Design review of a minibinder against Bacillus thioredoxin

The target was thioredoxin from Bacillus.

Target sequence: MPVYRVTDMNFNESVFRGTTPVLVEFTAGWCKPCKELASIIEKISDDKKEEAEFYIADVDECYAIAAKYRITALPTVIVFKDGQQISKHEGLATREKLLELLGV

Starting binder: NPVELSLDELEALFALLMRLHREARALERSGSGSAAEVMRRYAEFYRRAMESTNEQIDRARRQ

Predicted complex (target, then binder):
């Protein structure tokens, strides 16, 4: 089960813990296209669990983090590595695009 | 014809609505009775506006 929820309280510890890339999907319960993207991310997480980590950040539960990273549309994916944001993608994405963002 | 918002304007509106929604939810929790009910109605309005704004952003990006 490789995709976990983060909150404002545990975001930094979860996302900056290791050295592999970390993908975070910013979402909301009312966001219809977010569900479609989450399905693609889940399939990638099954295939790439040794190479990347995957999280969900619900903007209704992660206001401070969503504001910090200037989330202005949903879904939005941000990839982090070594404590740094390395890519950001707004809207739906293909599996190929998500793998490109991750660098895997 | 109504003035249409650009993608940049829609994104700014989304961010503003997200903040207003958070503030309305906080005021709802701290209030009681009719004051909390008013704030609940504002929070629902902002949530629906966020959803509508996000749909417009999605549509603009697909063109």
């Amino acid at each position: 089960m490789p995709v976990y929820r983060v909150t404002d309280m545990n975001f930094n510890e979860s996302v900056f813990r290791g050295t592999t890339p970390v993908l975070v999907e910013f979402t909301a319960g009312w966001c219809k296209p977010c569900k479609e993207l989450a399905s693609i991310i889940e399939k990638i997480s099954d295939d790439k669990k040794e190479e990347a980590e995957f999280y969900i950040a619900d903007v209704d539960e992660c206001y401070a983090i969503a504001a910090k990273y200037r989330i202005t549309a949903l879904p939005t994916v941000i990839v982090f590595k070594d404590g740094q944001q390395i890519s950001k993608h707004e809207g739906l994405a293909t599996r190929e695009k998500l793998l490109e963002l991750l660098g895997v | 014809n109504p003035v249409e918002l650009s993608l940049d304007e829609l994104e700014a509106l989304f961010a503003l609505l997200m903040r207003l929604h958070r503030e309305a939810r906080a005021l709802e929790r701290s209030g009681s009775g009719s004051a909390a009910e008013v704030m609940r109605r504002y929070a629902e309005f902002y949530r629906r506006a966020m959803e509508s704004t996000n749909e417009q952003i999605d549509r603009a990006r697909r063109q």

All structures and effects on binding described here were computed predictions, not measurements.

1. E51Q changed a residue in the binder's second helix that lay against target Trp30. Put simply, the mutation was predicted to make the binder hold more tightly. Gln51 kept that contact, and binder Asn54 now reached Trp30 too. A neutral amide may have suited the indole ring better than a carboxylate. This variant became the incumbent, the best design so far.

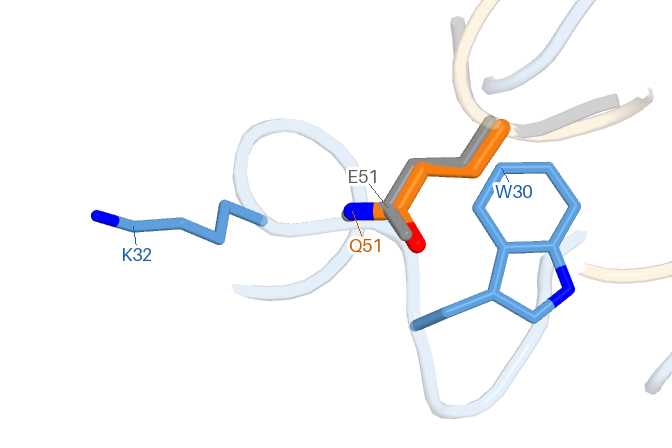
E51Q near target Trp30 and Lys32, with the old side chain gray, the new one orange and target residues blue. Here and below, any dashes link polar atoms that lie close in one sampled model; the text follows the consensus of the predictions, so the two can differ.

2. F14E, R22E and N54D introduced three acids. In the first helix, Phe14 had touched target Trp30, Thr72, Ala73 and Leu74, and Arg22 target Tyr63. Asn54 had contacted Trp30 and Leu74, hydrogen-bonding to the Leu74 backbone. Together, the mutations severely impaired predicted binding, and no reliable pose emerged. Burying charge in a largely nonpolar patch was a plausible cause, though no mutation was isolated.

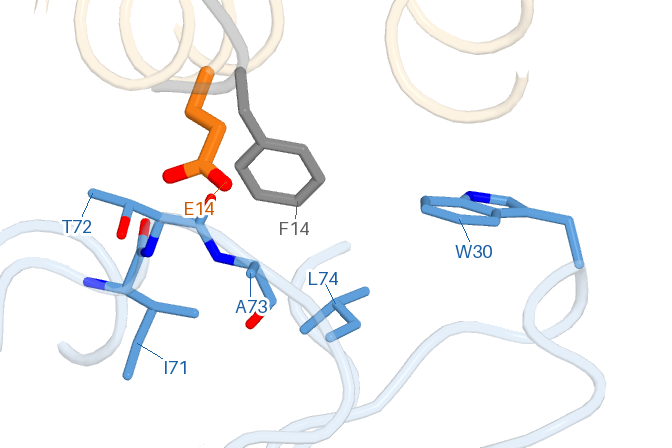
F14E overlaid on the earlier pose, with target Trp30 and Ile71 through Leu74.

3. R22N, R47W and R61E replaced arginines that had contacted target Tyr63, Trp30 and Glu90, respectively, the last through a salt bridge. The target was expected to find this variant a much looser partner. The pose shifted: Asn22 hydrogen-bonded to the target's Asp60 backbone, Trp47 reached Val59, Thr72 and Leu74 as well as Trp30, and Glu61 paired with Arg70. Binder Phe14 lost Trp30, so the new contacts may have come at the expense of a better arrangement.

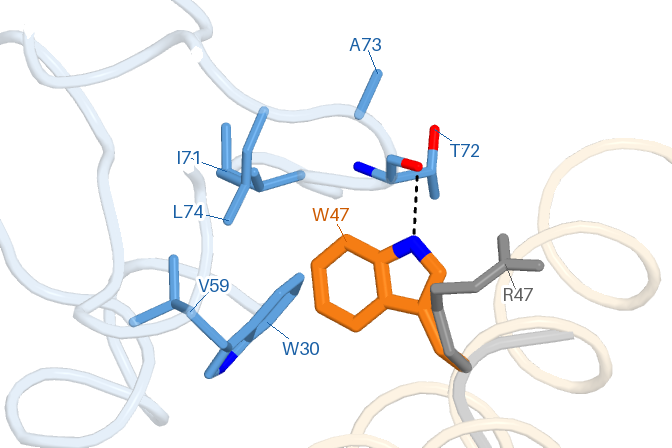
R47W with the old binder overlaid on the new pose, beside target Trp30, Val59 and Ile71 through Leu74.

4. A15M and R22H altered the first helix, where Ala15 had only grazed target Thr72 and Arg22 had rested on Tyr63. The pair made the modelled binder stick more tightly. Met15 lay against target Arg70 and Thr72, while His22 kept Tyr63. Binder Phe14 also gained target Ile71, and binder Arg25 formed a salt bridge with Asp60. Methionine probably filled space that alanine left open, though credit could not be divided. This became the incumbent.

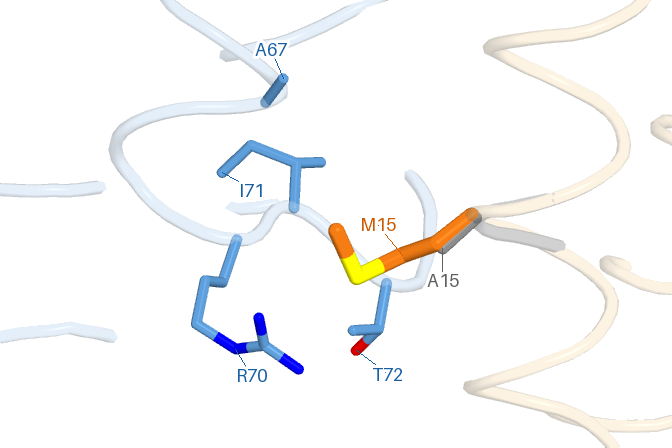
A15M beside target Ala67, Arg70, Ile71 and Thr72.

5. E11M replaced a first-helix glutamate that touched target Thr72 and sat near the like charge of Glu90. When introduced, it had little effect on predicted binding. Met11 kept the Thr72 contact, and removing the apparent repulsion brought no clear benefit. The incumbent stayed.

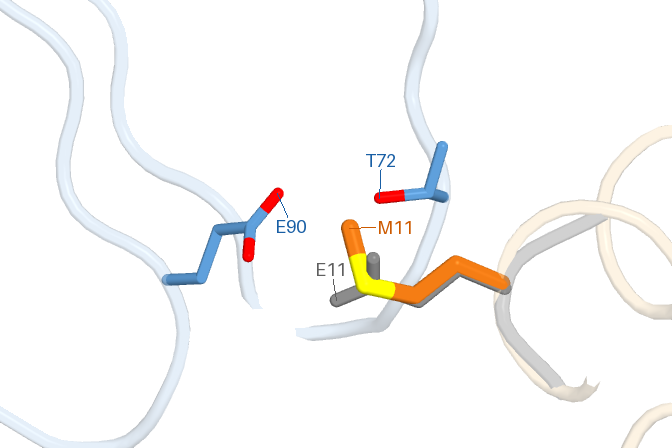
E11M beside target Thr72 and Glu90.

6. E11L and R19V changed that same glutamate by target Thr72 and a first-helix arginine lying on target Tyr63. With both in place, the binder was predicted to be a far looser partner. It had no dependable pose. Valine, short and a poor helix former, may have lost the tyrosine contact, but leucine could also have contributed.

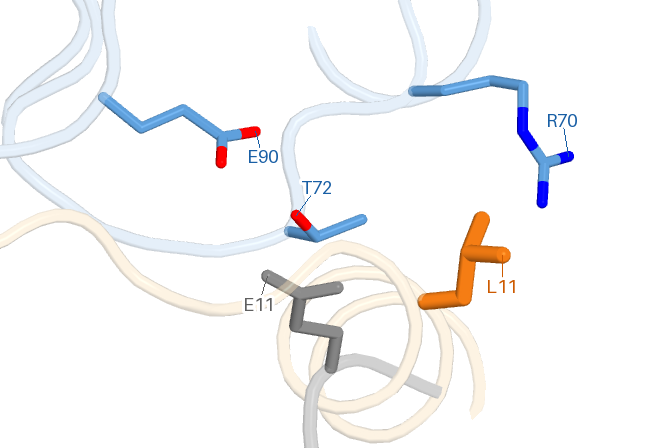
E11L overlaid on the earlier pose, with target Arg70, Thr72 and Glu90.

7. E11K reversed the charge near target Glu90, and N54V replaced the amide that hydrogen-bonded to the target's Leu74 backbone. In short, predicted binding became much weaker. Lys11 did form a salt bridge with Glu90, and Val54 still touched Trp30 and Leu74, but the hydrogen bond was gone. Binder Phe14 also lost Trp30, and Arg25 its salt bridge to Asp60. The new ion pair apparently could not offset those losses.

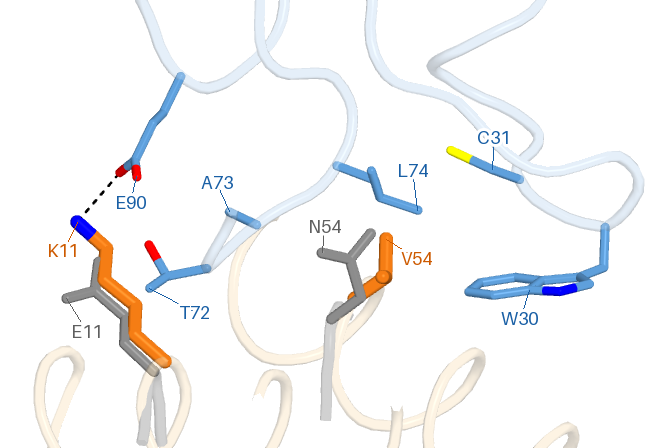
N54V and E11K with target Trp30, Cys31, Thr72, Ala73, Leu74 and Glu90.

8. M18R, N54Q and I57Q touched both helices. Met18 had nestled against target Val59, Tyr63 and Ala66, Asn54 had bonded to the Leu74 backbone, and Ile57 had covered Ala73. The combination greatly impaired computed binding and left the placement uncertain. Making two hydrophobic contacts polar and lengthening the hydrogen-bonding side chain could each have been costly.

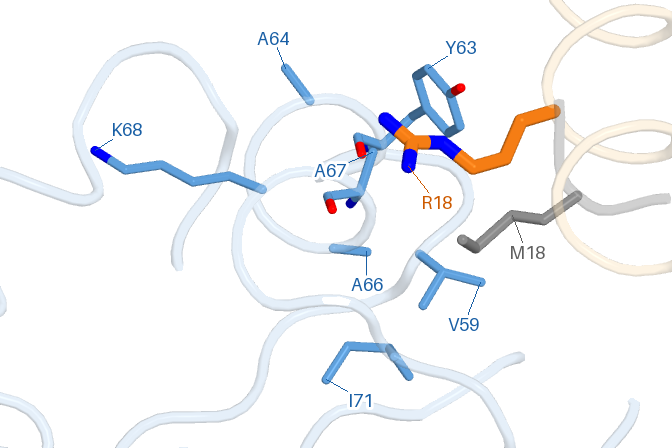
M18R overlaid on the earlier pose, with target residues including Val59, Tyr63 and Ala66.

9. H21R replaced a first-helix histidine that, in the incumbent, only brushed target Asp60. The target was predicted to find this variant a much weaker partner. No trustworthy pose resulted. The contacts offered no explanation, since arginine would ordinarily complement a nearby aspartate.

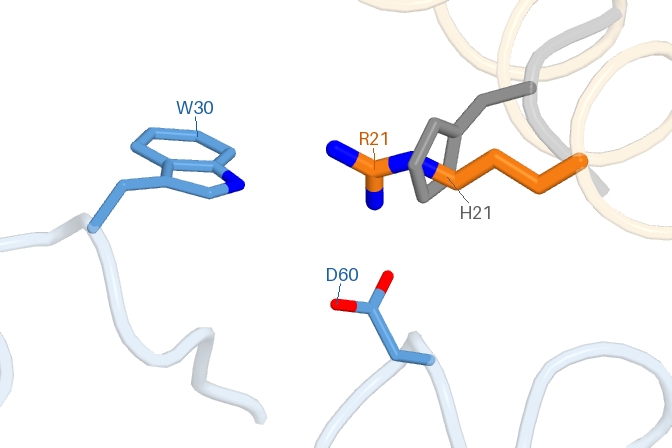
H21R overlaid on the earlier pose, with target Trp30 and Asp60.

10. E4D, H21R and R47M combined a loop residue without steady target contact, the histidine near target Asp60, and the second-helix arginine on Trp30. Taken together, they made the modelled binder hold more tightly. Arg21 formed a salt bridge with Asp60, Met47 lay on Trp30, and Asp4 made no lasting contact. Given variant 9, Arg21 seemed to depend on its companions, perhaps on methionine giving the indole an uncharged neighbor. All three were carried into the new incumbent.

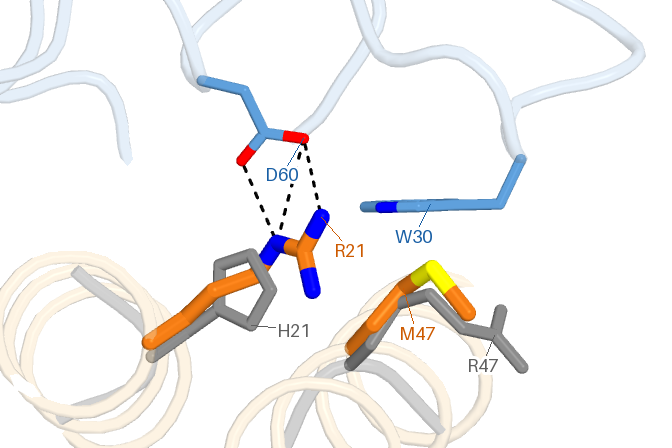
H21R and R47M with target Trp30 and Asp60.

11. P2L changed a loop residue with no steady target contact, and E11M again replaced the glutamate by target Thr72 and Glu90. Introduced together, they sharply impaired predicted binding. No credible pose was obtained, and the contacts did not show why, as E11M had been tolerated in variant 5.

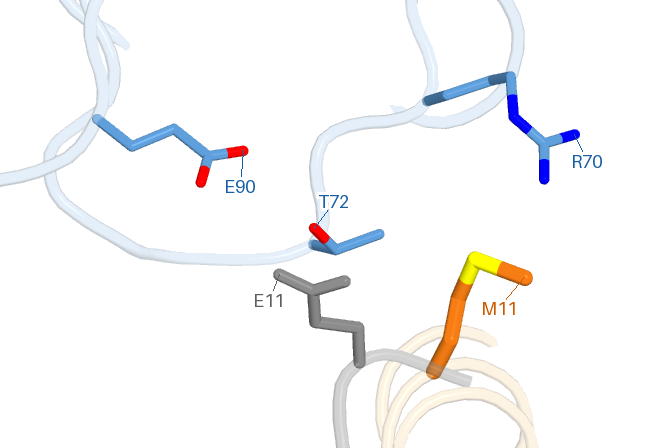
E11M with target Arg70, Thr72 and Glu90.

12. H22Q, Q51M and I57Y replaced residues resting on target Tyr63, Trp30 and Ala73, respectively. The resulting binder was expected to be a far looser partner. Its pose was unresolved. Tyrosine may have been too bulky over Ala73, although losing the histidine ring or the glutamine amide could have mattered as much.

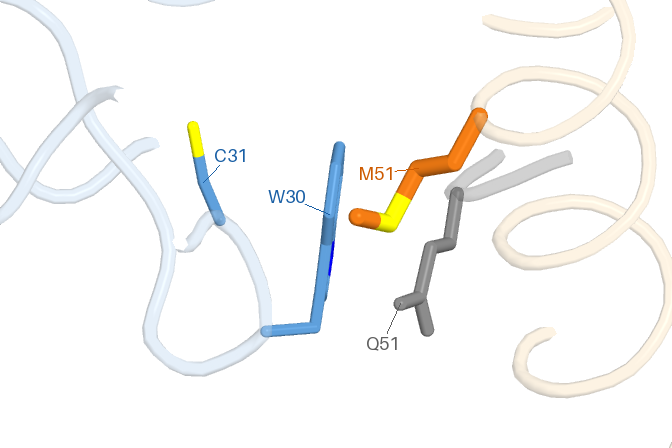
Q51M overlaid on the earlier pose, with target Trp30 and Cys31.

13. P2L and E11M, the latter at the contact with target Thr72, were joined by E44D in the second helix. Neither Pro2 nor Glu44 had steadily touched the target. Put plainly, the trio made the modelled binder stick much less tightly. As in variant 11, there was no reliable pose, so Asp44 provided no rescue.

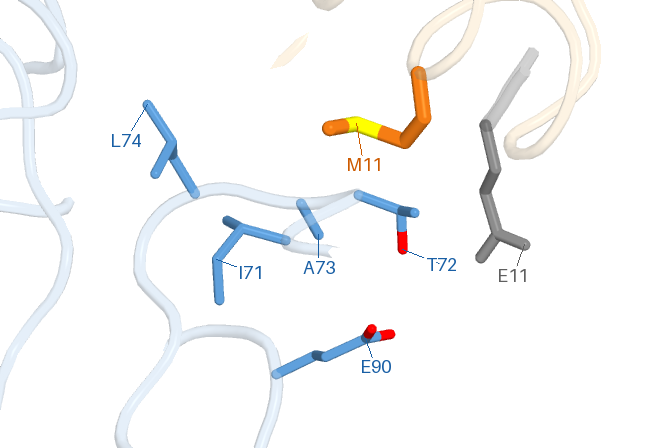
E11M with target Ile71 through Leu74 and Glu90.

14. R21K exchanged the arginine that formed a salt bridge with target Asp60. On its own, the mutation severely impaired predicted binding and left no convincing pose. Charge alone seemed insufficient in this background, where arginine's reach and its ability to donate several hydrogen bonds may have been needed.

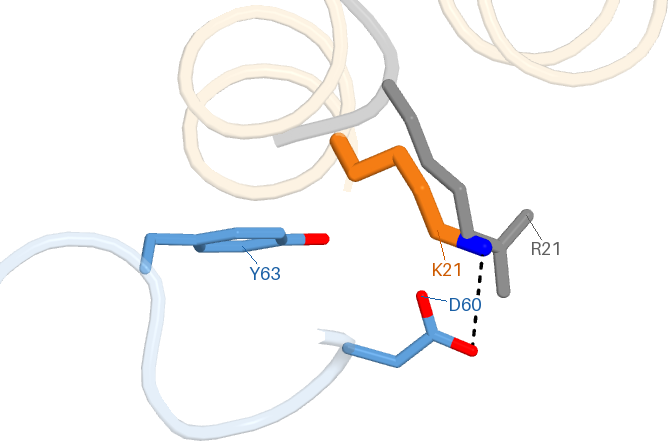
R21K with target Asp60 and Tyr63.

15. E11M was tried alone in the current incumbent, where Glu11 still touched target Thr72 near Glu90. The target was predicted to find this a much looser partner, and no dependable pose appeared. The contacts did not explain the difference from variant 5. E11M alone could, however, have accounted for the outcomes of variants 11 and 13.

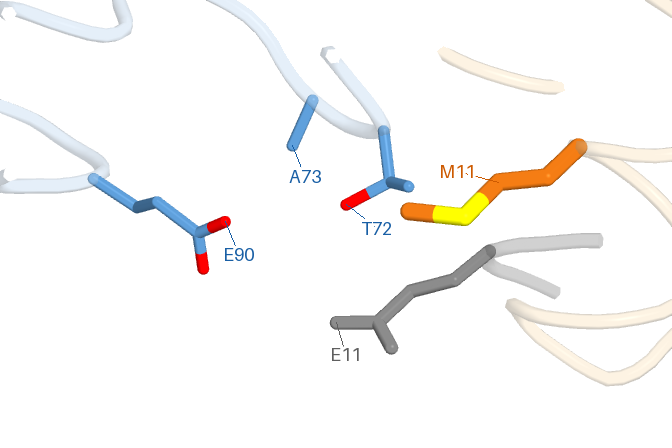
E11M overlaid on the earlier pose, with target Thr72, Ala73 and Glu90.

16. E11M, at the same contact with target Thr72, was paired with G31S at a binder loop position with no steady target contact. The pair left the modelled binder sticking about as before. Met11 touched Thr72, and Ser31 made no lasting contact. Nothing at the interface explained the recovery relative to variant 15, which argued for caution in interpreting position 11. The incumbent stayed.

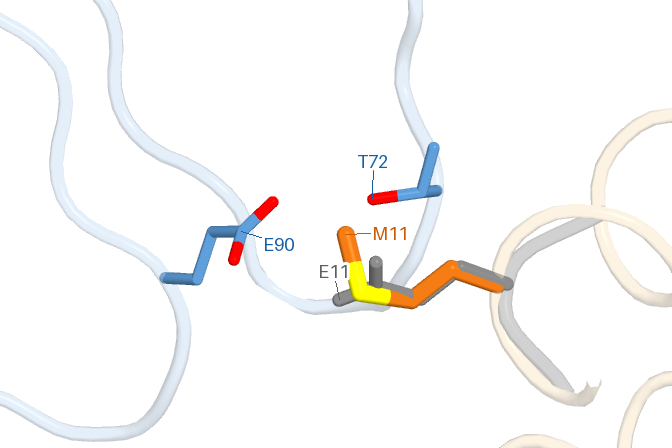
E11M beside target Thr72 and Glu90.

The best design was variant 10, carrying E4D, A15M, H21R, R22H, R47M and E51Q. It was predicted to bind far better than the starting binder, with a confidently modelled interface.

Final binder: NPVDLSLDELEALFMLLMRLRHEARALERSGSGSAAEVMRRYAEFYMRAMQSTNEQIDRARRQ

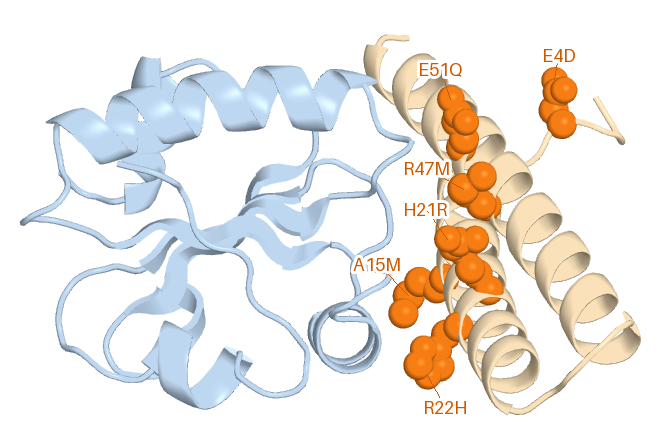
The final complex, with the target pale blue, the binder pale orange and side chains differing from the start as orange spheres.

The predictions favored a hydrophobic center: binder Phe14 against target Trp30 and Ile71 through Leu74, Met18 against Val59, Tyr63 and Ala66, Met15 against Arg70 and Thr72, and Ile57 over Ala73. Around target Trp30 they favored uncharged side chains, namely Met47, Met50 and Gln51, with Asn54 also hydrogen-bonding to the Leu74 backbone. At the edges, binder Arg21 and Arg25 paired with target Asp60, Arg61 paired with Glu90, and Arg19 and His22 lay on Tyr63. Arg21 was favored only alongside E4D and R47M, and lysine did not substitute for it.

The predictions argued against charged or polar residues in the hydrophobic center, replacing Asn54, and large aromatics at binder positions 47 and 57, although all of these were tested only in combinations. They gave no reason to replace Glu11 despite its proximity to target Glu90, since no variant that removed it improved predicted binding.